The target is a bifunctional inhibitor/plant lipid transfer protein/seed storage helical domain-containing protein from Panicoideae.

Target sequence: MGSARATGVSMFYIFKNIGSPFPPSSSACCQDVRGANVVNVCHDFTDQDKAKIDLWKWAAVTRVCGNALPVGTNCAGYIVH

Starting nanobody binder, numbered sequentially like the target: QVQLVESGGGSVQAGGSLRLSCAASGNISRWLAFGWFRQGPGKEREGVASIFISIRETYYTDSVKGRFTISQDNAKNTIYLQMNSLKPEDTAMYFCAGLRWSGSSYRISDMTLYWGRGTQVTVSS

Backbone model:
């Protein structure tokens, strides 16, 4: 499934220390985010993953891409605002 | 020892051109994505351009569309940023970043983000 690879490439934007870049809403990365179960992605983050990424960035990417995590979602310990 | 090494920075007058290079160590197939980022004086670091290797897609921030082009040369393991029609507001330290894959899955635990040390671009009017 091409979405798994593209979803993995979208992780570029949520790594710690990357700054504030976001994929354009029209991008293939955002198309994959729009088609993803973004809450289930939260369930897949391990403690090792959380050491490398900012969970708030995942929430922000889902919002920029038009498939926002619902407010109040517990995303691997981060409560979405 | 995985490395990203930028080069090609310098001083140029407005309207001029520069080409930045980012030399990536190792097999290019292990690199999933590259990005060029810049940080101007007193500003936050911002993304400029990205290239996603396996899906062969490129993206640009709006302020550089039509002026900058990101490209790759697999034979040289190098990512380029061609910067045309340069403006004083393009003045910044330019950084290359790359997401490298070390395993057979697309799990974050198999990925590492690497940064270059940066190359200065100065555009004078």
């Amino acid at each position: 499934m091409g979405s798994a690879r593209a979803t993995g490439v979208s992780m570029f934007y949520i790594f710690k220390n990357i700054g504030s870049p976001f994929p354009p809403s029209s991008s293939a990365c955002c198309q994959d985010v729009r088609g993803a179960n973004v809450v289930n992605v939260c369930h897949d983050f391990t403690d090792q993953d959380k050491a490398k990424i900012d969970l708030w960035k995942w929430a922000a990417v889902t919002r920029v891409c038009g498939n926002a995590l619902p407010v109040g979602t517990n995303c691997a310990g981060y409560i979405v605002h | 020892q995985v490395q990203l090494v930028e080069s090609g920075g310098g001083s140029v007058q407005a309207g001029g051109s520069l080409r930045l290079s980012c030399a990536a160590s190792g097999n290019i197939s292990r690199w999933l994505a590259f990005g060029w980022f810049r940080q101007g004086p007193g500003k936050e670091r911002e993304g400029v351009a990205s290239i996603f290797i396996s899906i062969r897609e490129t993206y640009y921030t709006d302020s550089v569309k039509g002026r900058f082009t990101i490209s790759q040369d697999n034979a040289k393991n190098t990512i380029y940023l061609q910067m045309n029609s340069l403006k004083p507001e393009d003045t910044a330290m330019y950084f290359c970043a790359g997401l490298r894959w070390s395993g057979s899955s697309y799990r974050i635990s198999d990925m590492t983000l690497y940064w270059g040390r940066g190359t200065q671009v100065t555009v004078s009017s």

All structures and outcomes here are computed predictions, not laboratory measurements.

## Variant 1

Q: Is the L99->F/I108->L variant predicted to hold onto the target as well as the starting design?

A: No, it is predicted to hold on less well, and is dropped. In the binder's CDR3, L99 rests against target F12 and F15, while I108 nestles among target M11, F15, F45, D49, K52 and I53. The variant finds no reliable binding position. Both replacements are hydrophobic, so shape may matter here, though neither can be blamed alone.

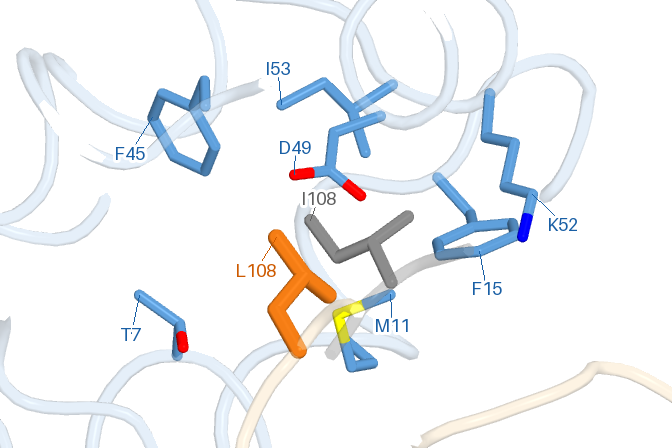
I108->L near target M11, F15, F45 and I53, with the old side chain gray, the new one orange and target residues blue. These views use one predicted model apiece and draw its polar contacts as dashes; a bond that most other predictions lack is treated as absent in the text.

## Variant 2

Q: Is F52->E predicted to be affinity-enhancing, affinity-reducing or neutral?

A: Neutral, so the starting design stays. The CDR2 phenylalanine touches target V9, Y13 and C29, and glutamate keeps only V9. A new backbone hydrogen bond between binder G47 and target S20 may offset the loss.

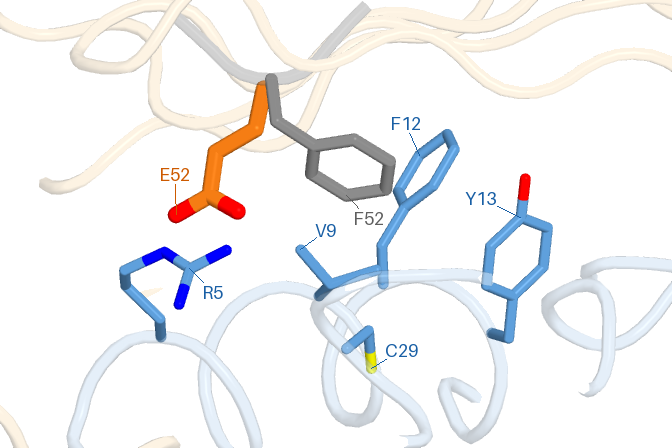
F52->E beside target V9, F12, Y13 and C29.

## Variant 3

Q: Is Y106->F likely to harm binding?

A: No, it is likely neutral, and is not kept. Without its hydroxyl, this CDR3 ring trades target R5 for M1 and T7, suggesting a loose association with the target's N-terminus.

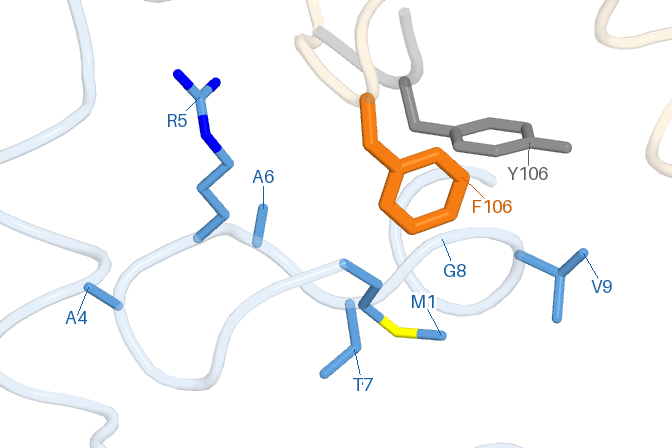
Y106->F near target M1, R5 and T7.

## Variant 4

Q: What is F34->A expected to do to affinity?

A: Leave it about the same, so it is set aside. Either CDR1 residue only grazes target F12, leaving little direct contact to lose. Small changes elsewhere go both ways: binder M111 gains target M11 and F15, while binder S109 loses a hydrogen bond to target K52.

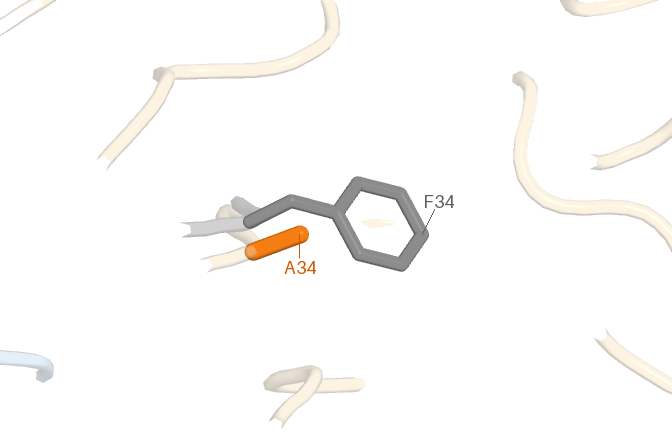
F34->A, with no target residue close enough to draw.

## Variant 5

Q: Does E57->N/A97->S weaken or strengthen the predicted association?

A: It does neither, and is dropped. In CDR2, E57 touches target A28, whereas asparagine hydrogen-bonds to target Y13 and meets P24. CDR3 position 97 goes from brushing target F12 to brushing N17. The binder shifts, forming hydrogen bonds to target S3 and A4 but losing one to D49, with no net benefit.

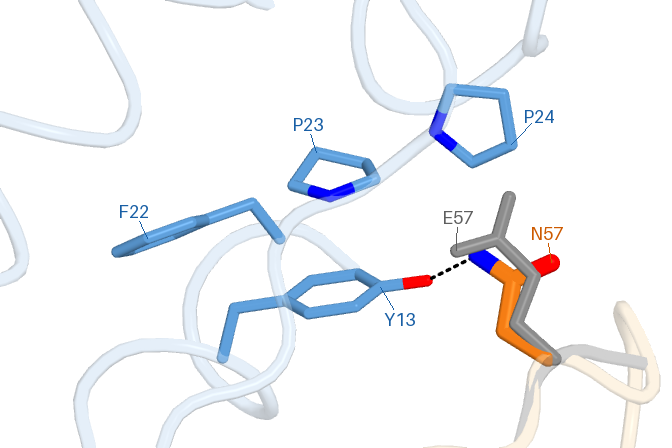
E57->N near target Y13 and P24, with the old binder laid onto the new pose.

## Variant 6

Q: Is the S54->R/Y106->N variant predicted to hold on as well as the starting design?

A: Yes, and the prediction is even better, making this the best design so far. CDR2 position 54 has no lasting target contact before or after, and CDR3 asparagine 106 touches target R5 as tyrosine did. The contacts do not explain the gain, and both mutations carry forward without separate credit.

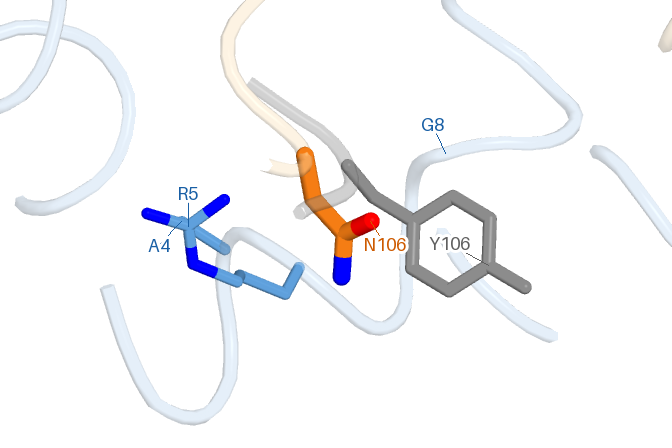
Y106->N beside target A4, R5 and G8.

## Variant 7

Q: How does L99->R classify: predicted to enhance affinity, reduce it or be neutral?

A: Strongly affinity-reducing in the prediction, so it is dropped. The CDR3 leucine lies against target F12 and F15, and with arginine no dependable complex emerges. A long, charged side chain probably cannot be accommodated in this greasy patch.

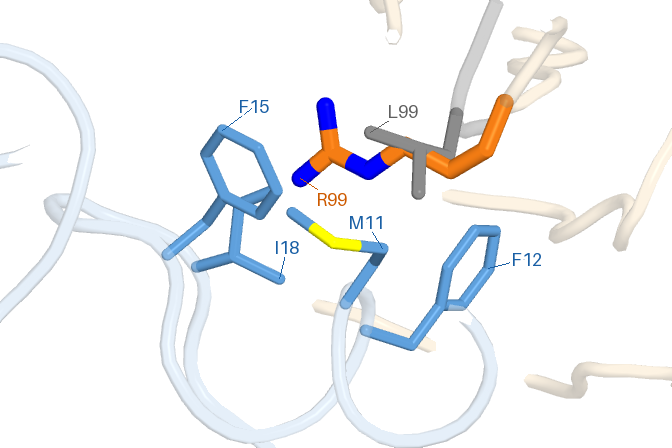
L99->R among target M11, F12, F15 and I18.

## Variant 8

Q: Is E57->I/S109->D likely to be harmful to binding?

A: Yes, likely very harmful, and it is discarded. Binder E57 touches target A28, while S109 in CDR3 meets target Q48 and hydrogen-bonds through its backbone to D49 and K52. The variant has no convincing docked position. Aspartate might be repelled by target D49, but the isoleucine could also be responsible.

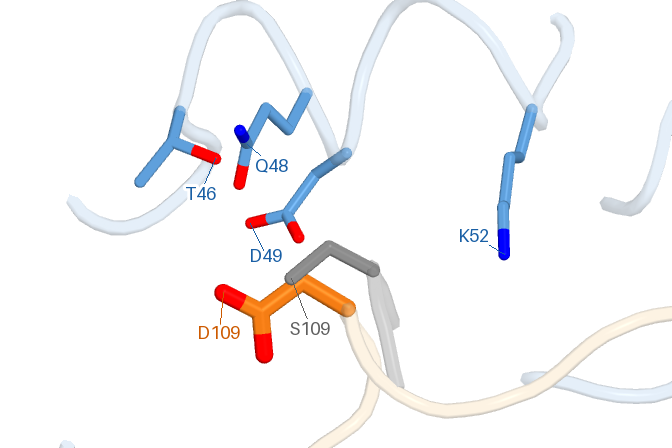
S109->D near target Q48, D49 and K52, with the variant laid onto the earlier design's pose.

## Variant 9

Q: A basic question, but what does S50->W do to predicted affinity?

A: Raises it greatly, and this becomes the best design so far. The CDR2 serine offers only a hydrogen bond to target Y13. Tryptophan also bonds to Y13 and spreads its rings against target F12, Y13 and P21, probably filling a hydrophobic space that serine leaves open. Binder F37 also gains target P21, G47 bonds to target S20, and L99 reaches target M11.

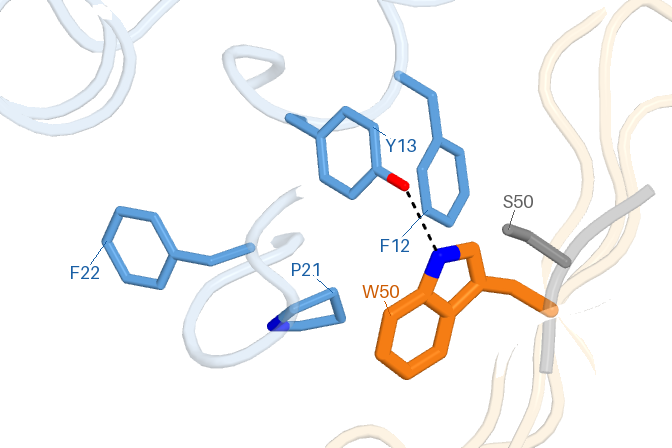
S50->W among target F12, Y13, P21 and F22.

## Variant 10

Q: Is F52->W/L113->V predicted to weaken or strengthen the association?

A: Weaken it sharply, so Variant 9 stands. Tryptophan 52 adds target G8 to V9, F12 and Y13, and CDR3 valine 113 adds target F15 to I18. However, binder framework residues F37, R45 and G47 lose their links to target P21, N17 and S20, respectively. Either mutation may unseat the framework from that loop, outweighing the local gains.

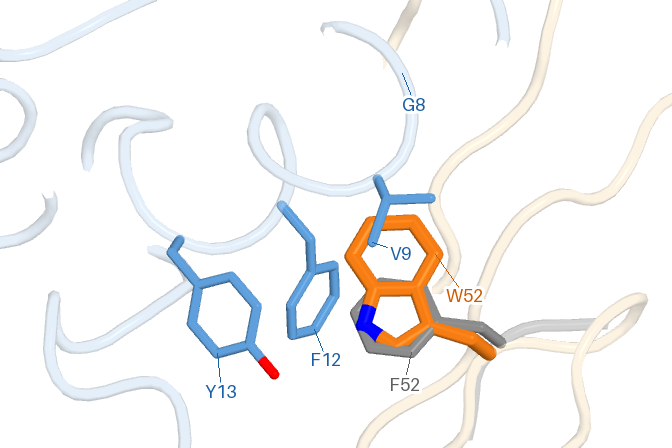
F52->W beside target G8, V9, F12 and Y13.

## Variant 11

Q: Is Y59->E/L113->V predicted to grip the target as well as the best design so far?

A: No, its predicted grip is much poorer, and it is dropped. In CDR2, Y59 lies across target P24 and S27, but glutamate keeps only P24. Valine 113 again adds target F15, while hydrogen bonds to target S20 and D49 disappear. L113->V is suspect, being shared with Variant 10, but is not tested alone.

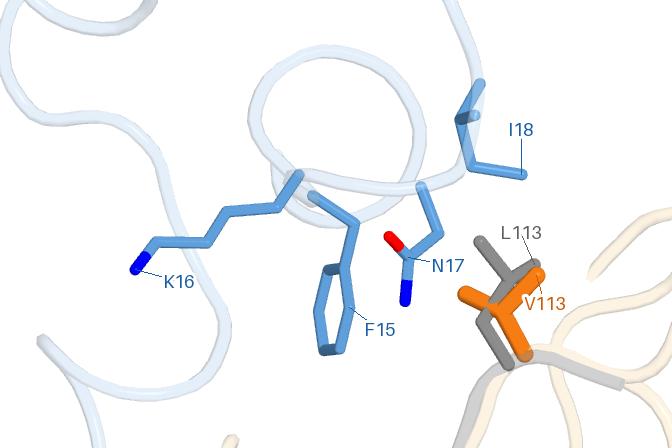
L113->V near target F15, N17 and I18.

## Variant 12

Q: Would T112->I be classed as affinity-enhancing, affinity-reducing or neutral?

A: Predicted neutral, and it is not adopted. Both CDR3 side chains only skim target F15 and K52, so the extra hydrophobicity probably has little to work on. Binder I108 loses target F15 and I53 without an evident cost.

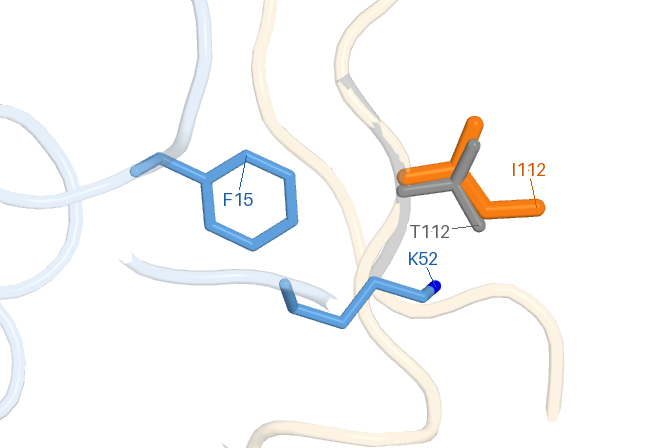
T112->I near target F15 and K52.

## Variant 13

Q: Is binding likely to suffer from S109->Y?

A: No, the mutation is likely neutral, and serine stays. Tyrosine keeps the contact with target Q48 and the bonds to D49 and K52, which use the binder's backbone and so can survive a side-chain swap. Binder R107 gains a salt bridge to target D49, while binder F37 loses target F12.

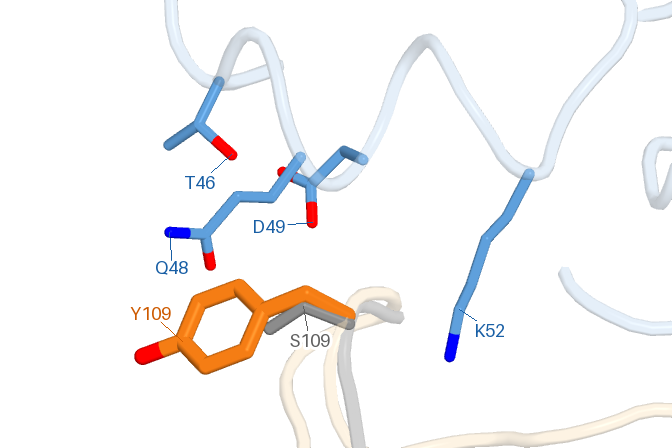
S109->Y beside target Q48, D49 and K52.

## Variant 14

Q: What does W101->T do to the modelled affinity?

A: Leaves it essentially alone, and it is not kept. Neither residue at this CDR3 position engages the target consistently, which probably explains why such a large ring can go.

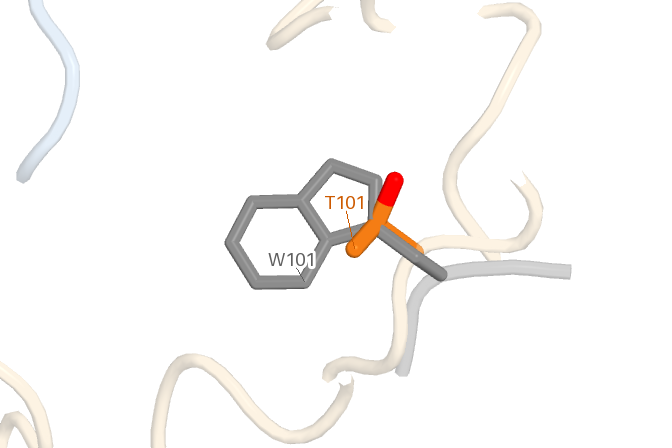
W101->T, with no target residue near enough to show.

## Variant 15

Q: Does A33->V/Y59->V strengthen or weaken the computed association?

A: Neither, so the best design so far is unchanged. CDR1 position 33 still touches target F12, and valine 59 keeps target P24 but loses S27. Binder E57 picks up target S27 and A28, perhaps compensating for lost framework contacts with target N17, S20 and P21. Since Variant 10 loses those too, their loss alone cannot explain its decline.

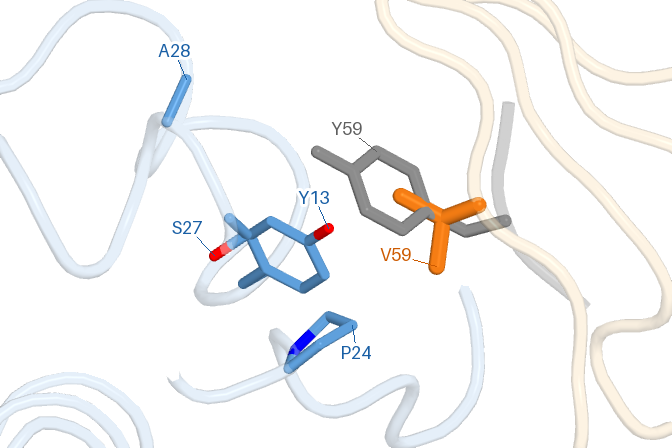
Y59->V near target P24, S27 and A28.

## Variant 16

Q: Is F52->G/I55->V expected to hold on as well as the best design so far?

A: Yes, about as well, and it is not carried forward. Glycine gives up the ring's contacts with target F12 and Y13 and scarcely reaches V9. In the same CDR2 loop, position 55 goes from grazing target V9 and A28 to resting against R5 and A28. Together with Variant 2, this suggests the ring at 52 is dispensable.

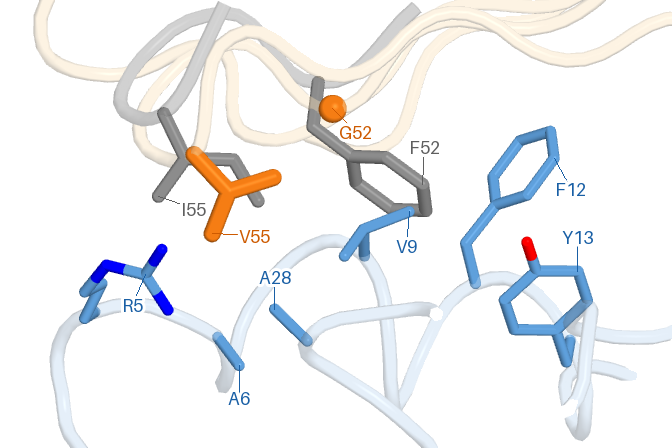
F52->G and I55->V near target R5, V9, F12, Y13 and A28.

## Variant 17

Q: Is the predicted effect of L32->P/I55->L affinity-enhancing, affinity-reducing or neutral?

A: Neutral, and neither mutation is kept. Proline in CDR1 loses the leucine's contact with target G8, and position 55 still just brushes target V9 and A28. Both positions appear peripheral.

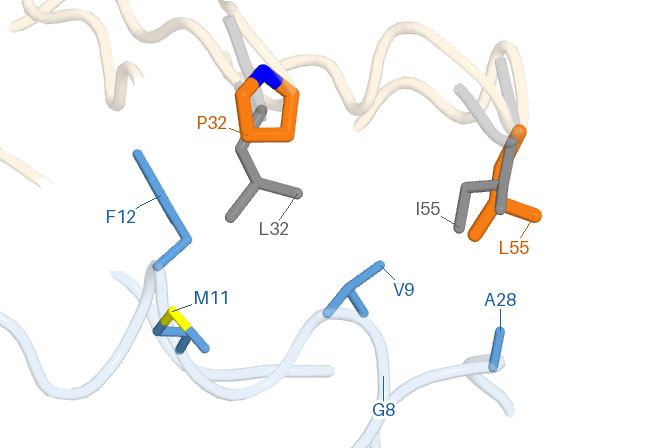
L32->P and I55->L near target G8, V9 and A28.

## Variant 18

Q: Is W50->G likely to be harmful to binding?

A: Yes, likely severely harmful, so tryptophan stays. Glycine loses the contacts with target F12, Y13 and P21, along with the hydrogen bond to Y13. Binder F37 also lets go of target F12 and P21. As with serine, a small residue seems unable to fill this space.

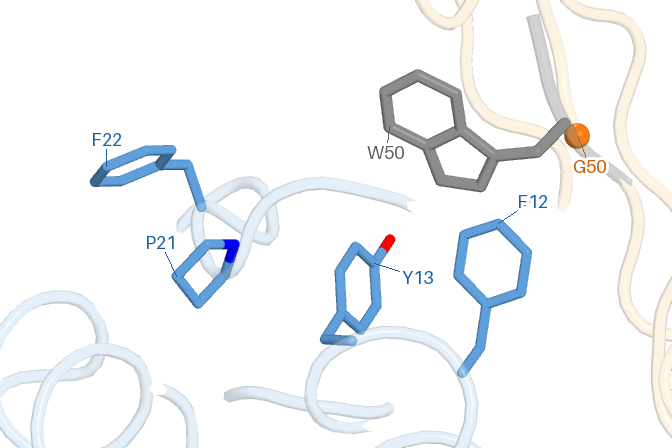
W50->G among target F12, Y13, P21 and F22.

## Variant 19

Q: What does Y59->R do to predicted affinity?

A: Reduces it greatly, and it is dropped. Arginine keeps target P24 and bonds to the backbone of F22, but loses S27. CDR3 gains hydrogen bonds to the target's N-terminus, while binder F37 loses target F12 and P21, and binder R45 loses target N17. Charge may suit position 59 poorly: the arginine and glutamate variants both decline and the valine one does not, although only arginine is tested alone.

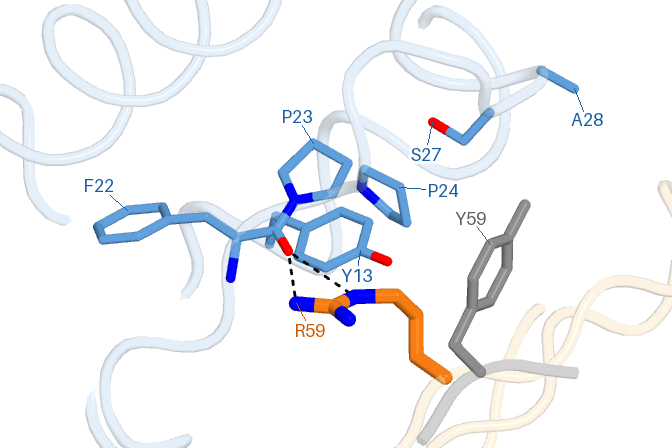
Y59->R near target F22, P24 and S27.

## What the predictions favor

The best design overall is Variant 9, carrying S50->W/S54->R/Y106->N. It is predicted to bind far better than the starting design, with a confidently modelled interface.

Final sequence: QVQLVESGGGSVQAGGSLRLSCAASGNISRWLAFGWFRQGPGKEREGVAWIFIRIRETYYTDSVKGRFTISQDNAKNTIYLQMNSLKPEDTAMYFCAGLRWSGSSNRISDMTLYWGRGTQVTVSS

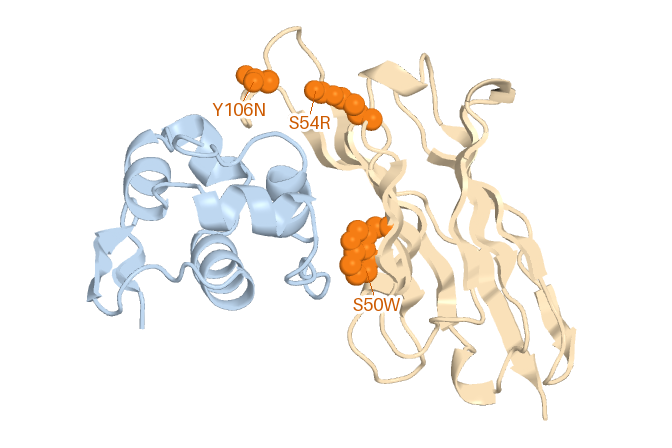
The final complex, with the target pale blue, the binder pale orange and side chains that differ from the start as orange spheres.

The predictions favor covering the target's hydrophobic face. The clearest preference is tryptophan at binder position 50, where it meets target F12, Y13 and P21 and hydrogen-bonds to Y13. They also favor leucine at 99, against target M11, F12 and F15, and keeping isoleucine at 108, among target M11, F15, F45 and I53, although 108 is never changed alone.

Around this core, binder F37 covers target F12, I18 and P21, and the backbones of binder 109 and 111 bond to the target's D49 and K52 region. An uncharged residue looks best at 59, beside target P24. Binder positions 32, 34, 55, 101 and 112 tolerate the replacements tried, and 52 can lose its ring.

The predictions argue against a small residue at 50 and arginine at 59 or 99. They also warn against the pairs L99->F/I108->L, E57->I/S109->D, F52->W/L113->V and Y59->E/L113->V, where the blame cannot be assigned to a single mutation.